Student: How can a small helical binder grip a surface where hydrophobic side chains lie among charged ones, covering the former without stranding the latter? The target is a phage protein of the HK97 gp10 family, from Weissella, possibly just one domain of it.

Target sequence: MADLYNDDDFGKLLDDWLDNVEAVSSQLSPEEQAEITKAGADVYADKLEKATHEKHYRDGVDEELHLVDDVKSQNTNLGGEIDGSSTVGFGEKAYIARFLNNGTKFMKGDHFVENTRQESIDDILTAEAIAYKKRIDEAQS

Starting minibinder: MTREEMKEAIKEKIEELEKKAKKLKEQYKKEYEKAYKKAEKTGDYLYLYGGNPKLENLLKQISITKIKIEALKDLL

In silico complex, binder last:
């Protein structure tokens, strides 16, 4: 123990230990990676639902309620395949989200989708880092 | 080395990794905006799109860096 604690030896011990953490973290299957990215996708989906409700919901108008209900989050790519990625978007009402976000000839868009994404990026990355650590802790036990 | 010297070395490594994570997050934000602008032009909606290799690589680097930071903090 004492022989390992000069500055050079301790620095190398830390670096070797961190390399092992990285090696274990890099051995995840596509299914395991998809669970991690799904944690980030769920954060964005939740914030997009809230933004859709706040900006594009009216009491007693069923169409706006349908848009907010149409936010989807899945642990697959866009084509439904498990490849380690996750996907968030609108389903059948995506064209309504496009009109509201981008605008039309008669209506200015409010860009709520990309503004929500900009605001969510740090929270998405934090959620994924937490999910990574949980998965690695389970693998080391 | 003393116990306090070991703790200081761990804190210095944490600061180094936090700087790395900050730089990687800025790169991620820039690459994400590029991917969004391309998707907007093609009419695709705004998804977290797992098919972008640059974004996936940056995300992995950031996540591993944060895991390293948390592992070091557990030693303090």
């Amino acid at each position: 123990m004492a022989d390992l604690y000069n500055d050079d030896d301790f620095g190398k011990l830390l670096d070797d230990w961190l390399d092992n953490v990285e090696a274990v973290s890099s051995q995840l299957s596509p299914e395991e990676q998809a669970e991690i990215t799904k944690a980030g996708a769920d954060v964005y989906a939740d914030k997009l639902e809230k933004a859709t409700h706040e900006k594009h919901y009216r009491d007693g108008v069923d169409e706006e309620l349908h848009l907010v209900d149409d936010v989807k989050s899945q642990n697959t790519n866009l084509g439904g395949e498990i490849d380690g990625s996750s996907t968030v978007g609108f389903g059948e009402k995506a064209y309504i989200a496009r009109f509201l976000n981008n605008g039309t000839k008669f209506m200015k868009g409010d860009h709520f989708v990309e503004n929500t994404r900009q605001e969510s990026i740090d929270d998405i990355l934090t959620a994924e880092a937490i999910a990574y650590k949980k998965r690695i802790d389970e693998a080391q036990s | 080395m003393t116990r306090e010297e070991m703790k200081e070395a761990i804190k210095e490594k944490i600061e180094e990794l936090e700087k790395k994570a900050k730089k990687l997050k800025e790169q991620y934000k820039k690459e994400y905006e590029k991917a969004y602008k391309k998707a907007e032009k093609t009419g695709d909606y705004l998804y977290l799109y797992g098919g972008n290799p640059k974004l996936e690589n940056l995300l992995k680097q950031i996540s591993i860096t944060k895991i390293k930071i948390e592992a070091l903090k557990d030693l303090l």

Tutor: The site is mostly helical, and offers the target's nonpolar Phe10, Trp17, Leu18 and Leu125 alongside its charged Glu22, Glu114, Asp122 and Lys133. All the structures and binding effects here are predictions, and experiments might show otherwise. Each trial edits the best design so far, which we call the reference.

Student: The first trial is M6R/S63L. Binder Met6 touches target Phe10, and binder Ser63 lies against target Tyr132. What happens?

Tutor: Predicted affinity increases, and both edits enter the reference. The binder shifts, its Arg6 still on target Phe10 and its Leu63 now against target Leu125, Glu128 and Ala129. Leucine plausibly covers that patch better than a small polar serine, though the two edits share the credit.

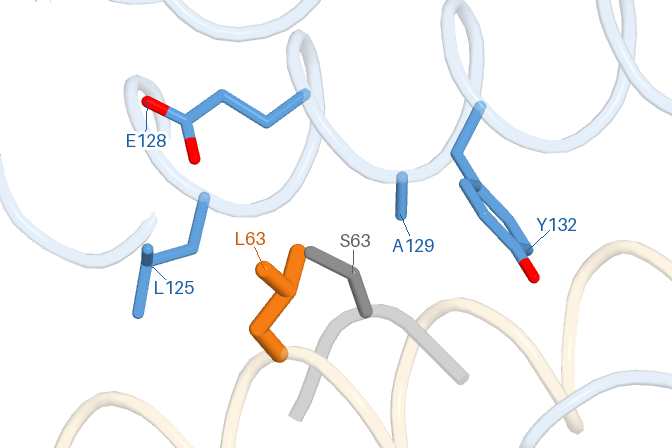
S63L is shown with the old side chain in gray, the new one in orange, and target Leu125, Glu128, Ala129 and Tyr132 in blue. Here and below, any dashes link polar atoms that lie close in one sampled model; the text goes by what most predictions agree on, which may be fewer bonds.

Student: What about M1W/K25H/K66I? Binder Met1 touches target Asp7 and Phe10. Both lysines form salt bridges with target Asp122, and binder Lys66 also meets target Leu125 and hydrogen-bonds to Thr126.

Tutor: This is predicted to weaken binding. No reliable pose emerges, but removing both positive partners of target Asp122 is a possible cause.

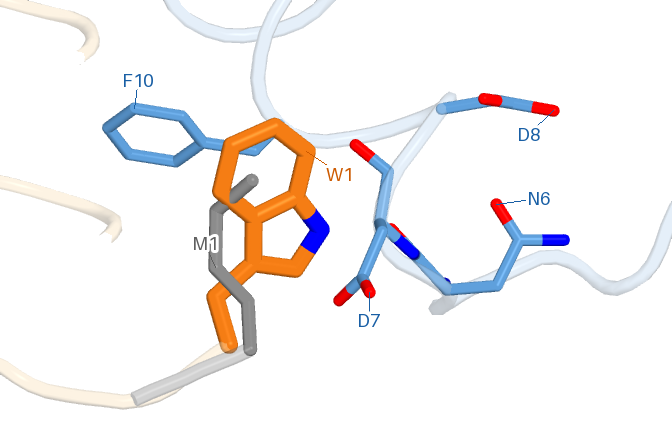
M1W is laid onto the reference pose, near target Asp7 and Phe10.

Student: K66E/K68H changes that same Lys66, plus binder Lys68, which lies along target Leu18 and pairs with Glu22.

Tutor: Predicted affinity decreases sharply, and the binder cannot be placed with confidence. Two salt bridges are probably lost, and the new glutamate may repel target Asp122.

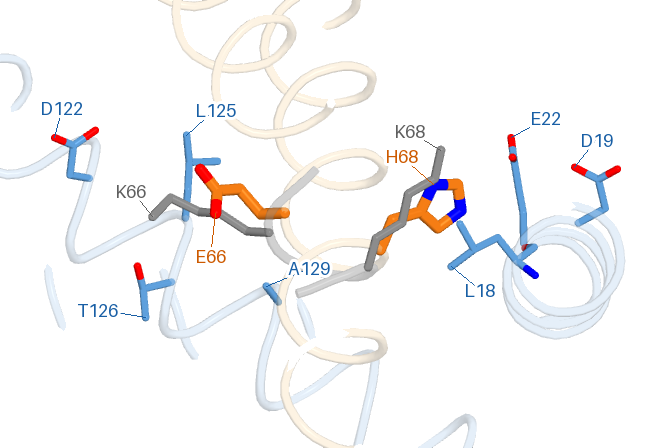
K66E/K68H is shown with target Leu18, Glu22, Asp122 and Thr126.

Student: And M1D alone, replacing the methionine beside target Asp7 and Phe10?

Tutor: Binding is predicted to weaken. Binder Asp1 makes no lasting contact, likely because a short acid suits neither an aromatic ring nor another acid.

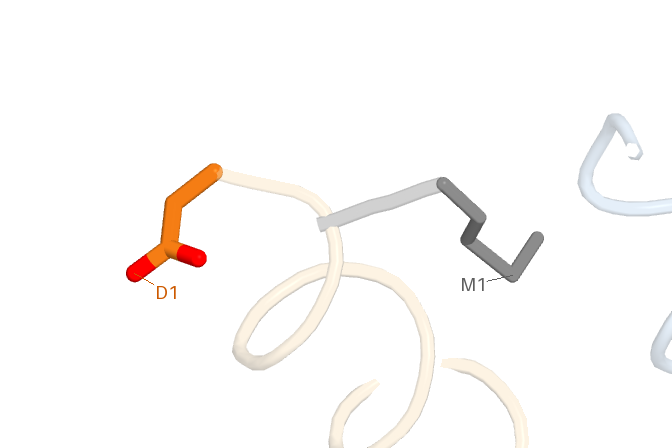
M1D is shown with the old binder laid onto the new pose and no target residue close enough to draw.

Student: R6Y/L63E replaces the arginine on target Phe10 and the leucine on target Leu125, Glu128 and Ala129. How does it fare?

Tutor: There is a large decrease in predicted affinity, with no trustworthy pose. Binder Glu63 would bring negative charge to a largely nonpolar patch beside target Glu128, although the tyrosine may also contribute.

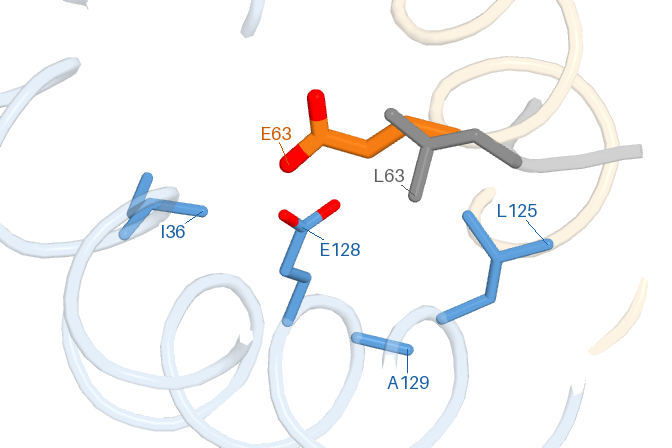
L63E is shown with target Leu125, Glu128 and Ala129.

Student: What does Y28V do? Binder Tyr28 rests on target Ile121.

Tutor: It is predicted to weaken binding. The pose is uncertain, but valine may be too short to reach the target from this point on the binder's first helix.

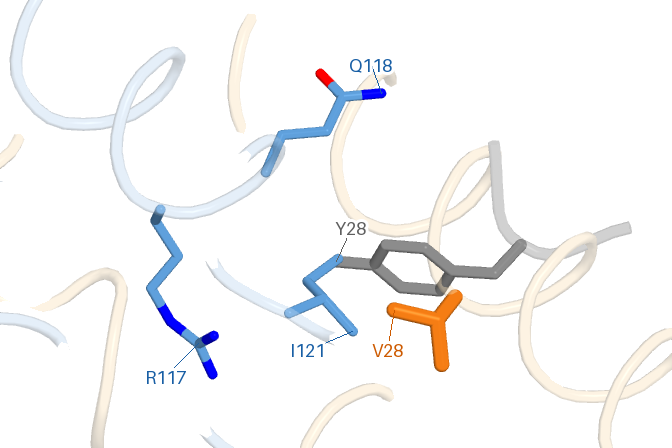
Y28V appears with target Arg117, Gln118 and Ile121.

Student: In I10F, the binder's isoleucine starts out against target Phe10 and Leu14.

Tutor: Predicted affinity decreases. The new ring touches the same residues, while binder Lys68 loses some packing against target Glu22. These contacts don't clearly explain the result.

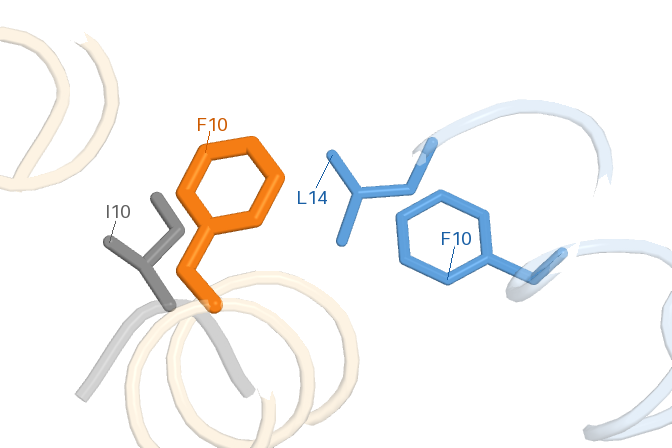
I10F appears with target Phe10 and Leu14.

Student: I10V/K66E/A71M changes that isoleucine, the lysine paired with target Asp122, and binder Ala71, which touches target Trp17 and Lys133.

Tutor: Together they are predicted to weaken binding. In a shifted pose, binder Val10 keeps target Phe10 but loses Leu14, binder Glu66 only grazes target Ala129, and binder Met71 meets target Trp17 and Val21. The lost salt bridge and reduced packing at position 10 may both matter.

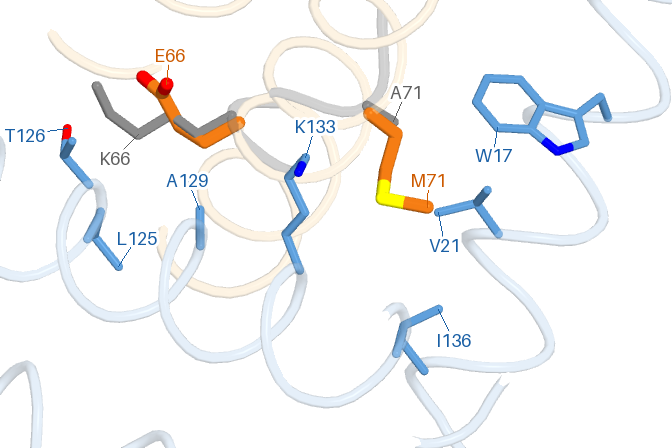
K66E/A71M is shown with target Trp17, Val21, Ala129 and Lys133.

Student: How about K29R/Y36F/D74A? Binder Lys29 brushes target Gln118, and binder Tyr36 touches target His111. Binder Asp74 pairs with target Lys133 but sits near the target's Asp137.

Tutor: Predicted affinity decreases, and the binder's placement is unresolved. Alanine cannot keep the salt bridge to target Lys133, which is one possible explanation.

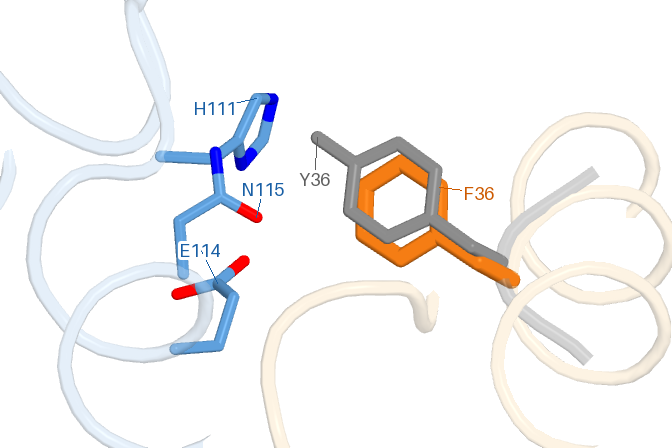
Y36F is laid onto the reference pose, near target His111, Glu114 and Asn115.

Student: Y45F removes the hydroxyl from another binder tyrosine touching target His111.

Tutor: Predicted affinity is about the same, so the reference stays. The binder shifts, leaving its Phe45 just skimming target Val88 and Gly89. Binder Tyr28 gains a hydrogen bond to target Arg117, while binder Lys66 loses its polar links to target Asp122 and Thr126. Such gains and losses may cancel.

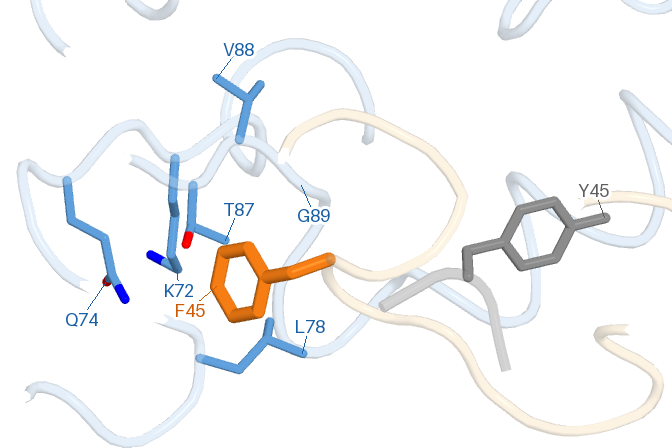
Y45F is shown near target Val88 and Gly89, with the old binder laid onto the new pose.

Student: And Y49M? Binder Tyr49, in the second helix, lies against target Glu114 and hydrogen-bonds to it.

Tutor: Predicted affinity increases greatly, and this becomes the reference. Binder Met49 contacts target Tyr44, Glu114 and Arg117, and other contacts appear, including binder Ala71 with target Val21. A flexible nonpolar chain may fit between the target's ring and the carbon stems of its charged residues well enough to outweigh the lost hydrogen bond.

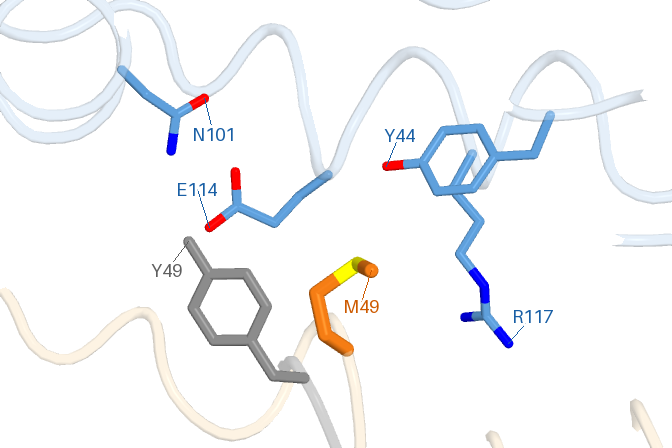
Y49M appears with target Tyr44, Glu114 and Arg117.

Student: R6Y/K68L replaces the arginine on target Phe10 and the lysine on target Leu18 and Glu22. What follows?

Tutor: Binding is predicted to weaken greatly. Binder Tyr6 keeps target Phe10 and adds a hydrogen bond to the backbone of target Tyr5. Binder Leu68 touches target Leu18 and Val21 but cannot pair with Glu22, a loss the added contacts may fail to repay.

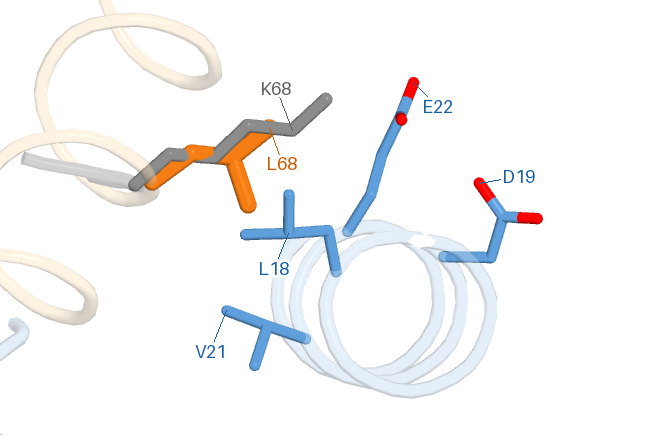
K68L appears with target Leu18, Val21 and Glu22.

Student: In R6M/A9V/M49Y, binder Arg6 and Ala9 start on target Phe10, and binder Met49 on target Tyr44, Glu114 and Arg117.

Tutor: Predicted affinity decreases. Binder Met6 and Val9 both keep target Phe10, but the pose moves, and binder Tyr49 meets target Ser86 and hydrogen-bonds to Arg117. Given the single edit at 49 earlier, losing that methionine is the likeliest cause.

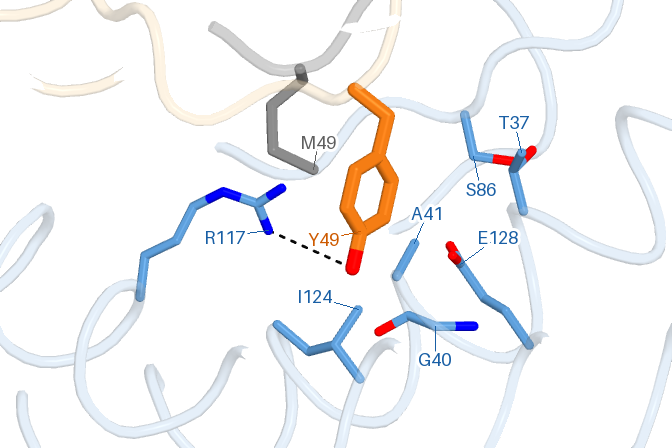
M49Y is shown near target Ser86 and Arg117, with the old binder laid onto the new pose.

Student: What of R6V/E40Q/K66Q? The arginine touches target Phe10, the glutamate just reaches target Lys108, and the lysine engages target Asp122, Leu125 and Thr126.

Tutor: Predicted affinity decreases steeply. The binder shifts, with its Val6 still on target Phe10 and both glutamines making only glancing contacts. Neutral Gln66 on the binder loses the salt bridge and hydrogen bond, which probably contributes.

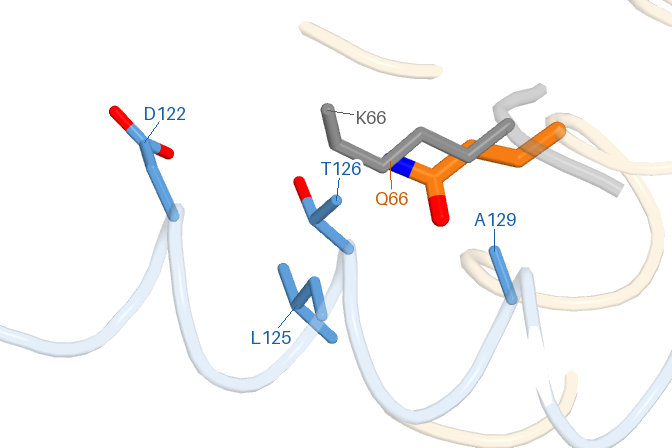
K66Q is shown with target Asp122, Leu125, Thr126 and Ala129.

Student: L48Y/K68W/A71M changes the leucine against target Glu114, the lysine paired with target Glu22, and the alanine against target Trp17 and Val21.

Tutor: These edits are predicted to weaken binding severely, and no dependable pose results. Three bulkier side chains may crowd the interface, and tryptophan cannot replace the salt bridge.

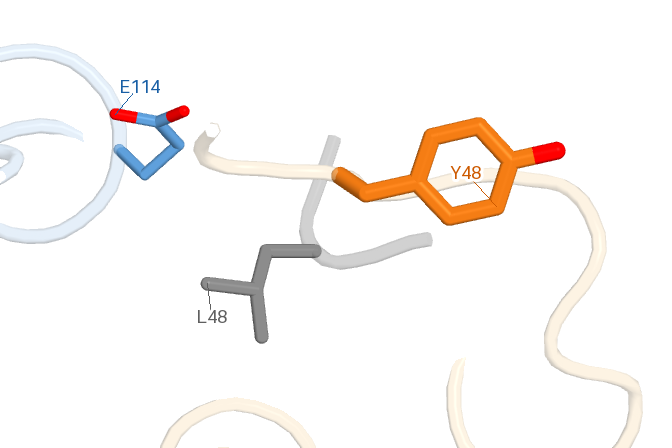
L48Y is laid onto the reference pose, beside target Glu114.

Student: What about I62R? Binder Ile62 touches target Leu125.

Tutor: Predicted affinity is essentially unchanged, and the edit is not kept. Binder Arg62 retains target Leu125 and forms a salt bridge with Asp122, but binder Tyr32 loses hydrogen bonds to target Asn115 and the Glu114 backbone, perhaps offsetting the gain.

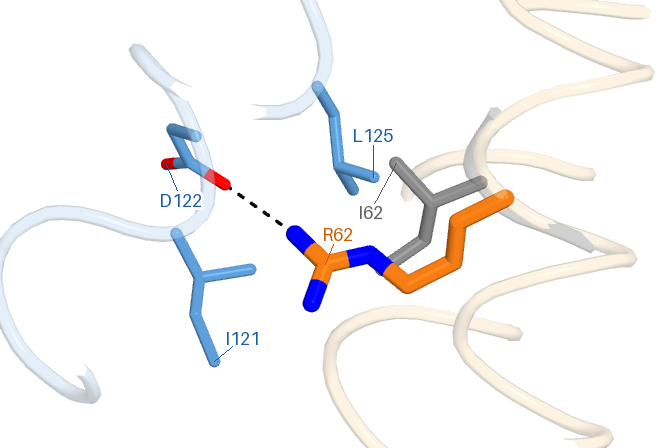
I62R appears with target Ile121, Asp122 and Leu125.

Student: Consider Y32F/M49E/E70Q. Binder Tyr32 makes those hydrogen bonds, binder Met49 sits among target Tyr44, Glu114 and Arg117, and binder Glu70 touches target Ala129, Ile130 and Lys133.

Tutor: A large decrease in affinity is predicted. In the altered pose, binder Phe32 meets target Arg117, binder Glu49 lies near the like charge of target Glu128, and binder Gln70 has no stable partner. Repulsion and lost hydrogen bonds could both be responsible.

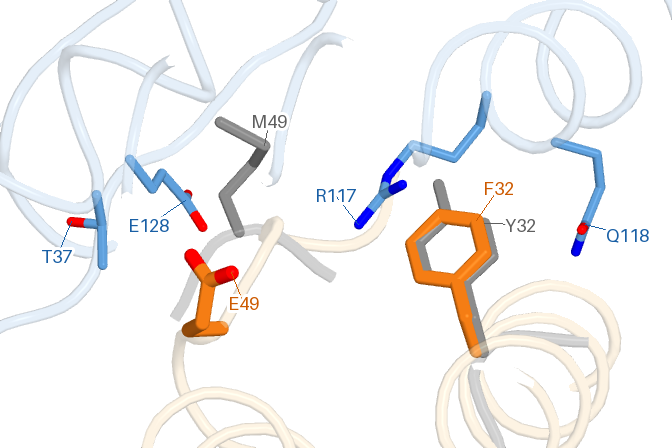
Y32F/M49E is shown near target Arg117, Gln118 and Glu128, with the old binder laid onto the new pose.

Student: Y36K/I62R/D74E changes the tyrosine on target His111, the isoleucine on target Leu125, and the aspartate near target Lys133 and Asp137. How does it fare?

Tutor: It is predicted to strengthen binding greatly, and all three edits enter the reference. Binder Lys36 has no persistent contact, while binder Arg62 pairs with target Asp122 and lies against Leu125. Binder Glu74 keeps the salt bridge to target Lys133 and is no longer close to Asp137, which may relieve repulsion. This trial cannot separate their contributions.

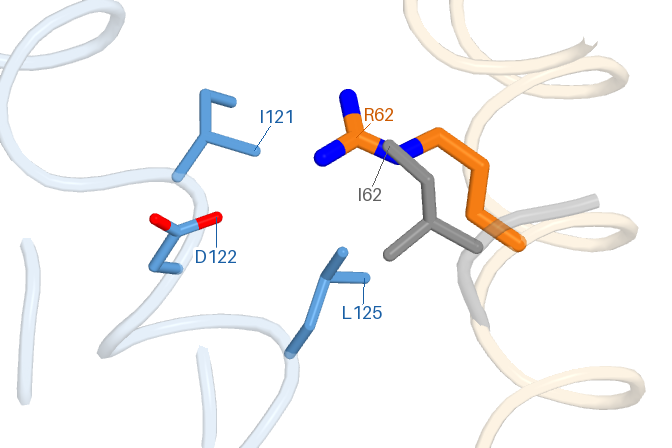
I62R is shown with target Ile121, Asp122 and Leu125.

Student: And R62I, exchanging that arginine on target Asp122 and Leu125 for isoleucine?

Tutor: Predicted affinity decreases sharply, so the arginine stays. Binder Ile62 still touches target Leu125, but the salt bridge is gone, and binder Lys66 loses contact with target Thr126. Since arginine made little difference earlier, its value seems to depend on binder Lys36, Glu74 or both. The contacts don't reveal why.

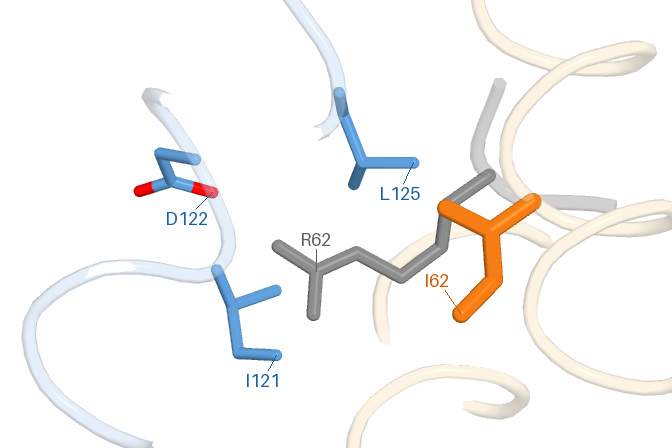
R62I is shown with target Ile121, Asp122 and Leu125.

Student: Which design is best overall?

Tutor: It is the one carrying M6R/Y36K/Y49M/I62R/S63L/D74E, with a confidently modelled interface and far higher predicted affinity than the start.

Final sequence: MTREERKEAIKEKIEELEKKAKKLKEQYKKEYEKAKKKAEKTGDYLYLMGGNPKLENLLKQRLITKIKIEALKELL

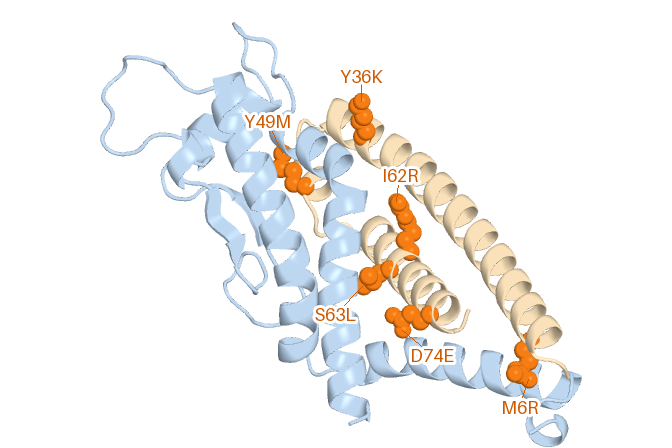
The final complex shows the target in pale blue and the binder in pale orange, with side chains that differ from the start as orange spheres.

Student: So what does this target want from a binder?

Tutor: The predictions favor nonpolar contacts bordered by complementary charges. Single edits give the clearest support to the binder's flexible Met49, finally against target Val113 and Glu114, and to its Arg62, which serves both target Asp122 and Leu125 and helps when binder Lys36 and Glu74 are present. They also favor keeping binder Met1 and Ile10 around target Phe10, and binder Tyr28, which ends up on target Gln118.

Combined edits suggest, less firmly, leucine at binder 63 near target Ala129, lysine at 68 for target Glu22, and glutamate at 74 for target Lys133. They also support binder Lys66, although it finishes along target Leu125, Thr126 and Ala129 without its earlier salt bridge. Binder Ala71, Leu72 and Leu75 cover target Trp17, but no trial isolates their value.

The predictions disfavor aspartate at binder position 1, phenylalanine at 10 and valine at 28. With the caution due to grouped edits, they also argue against acids at 49, 63 or 66, and against trading the lysines at 66 and 68 for neutral side chains, even ones that offer more hydrophobic surface.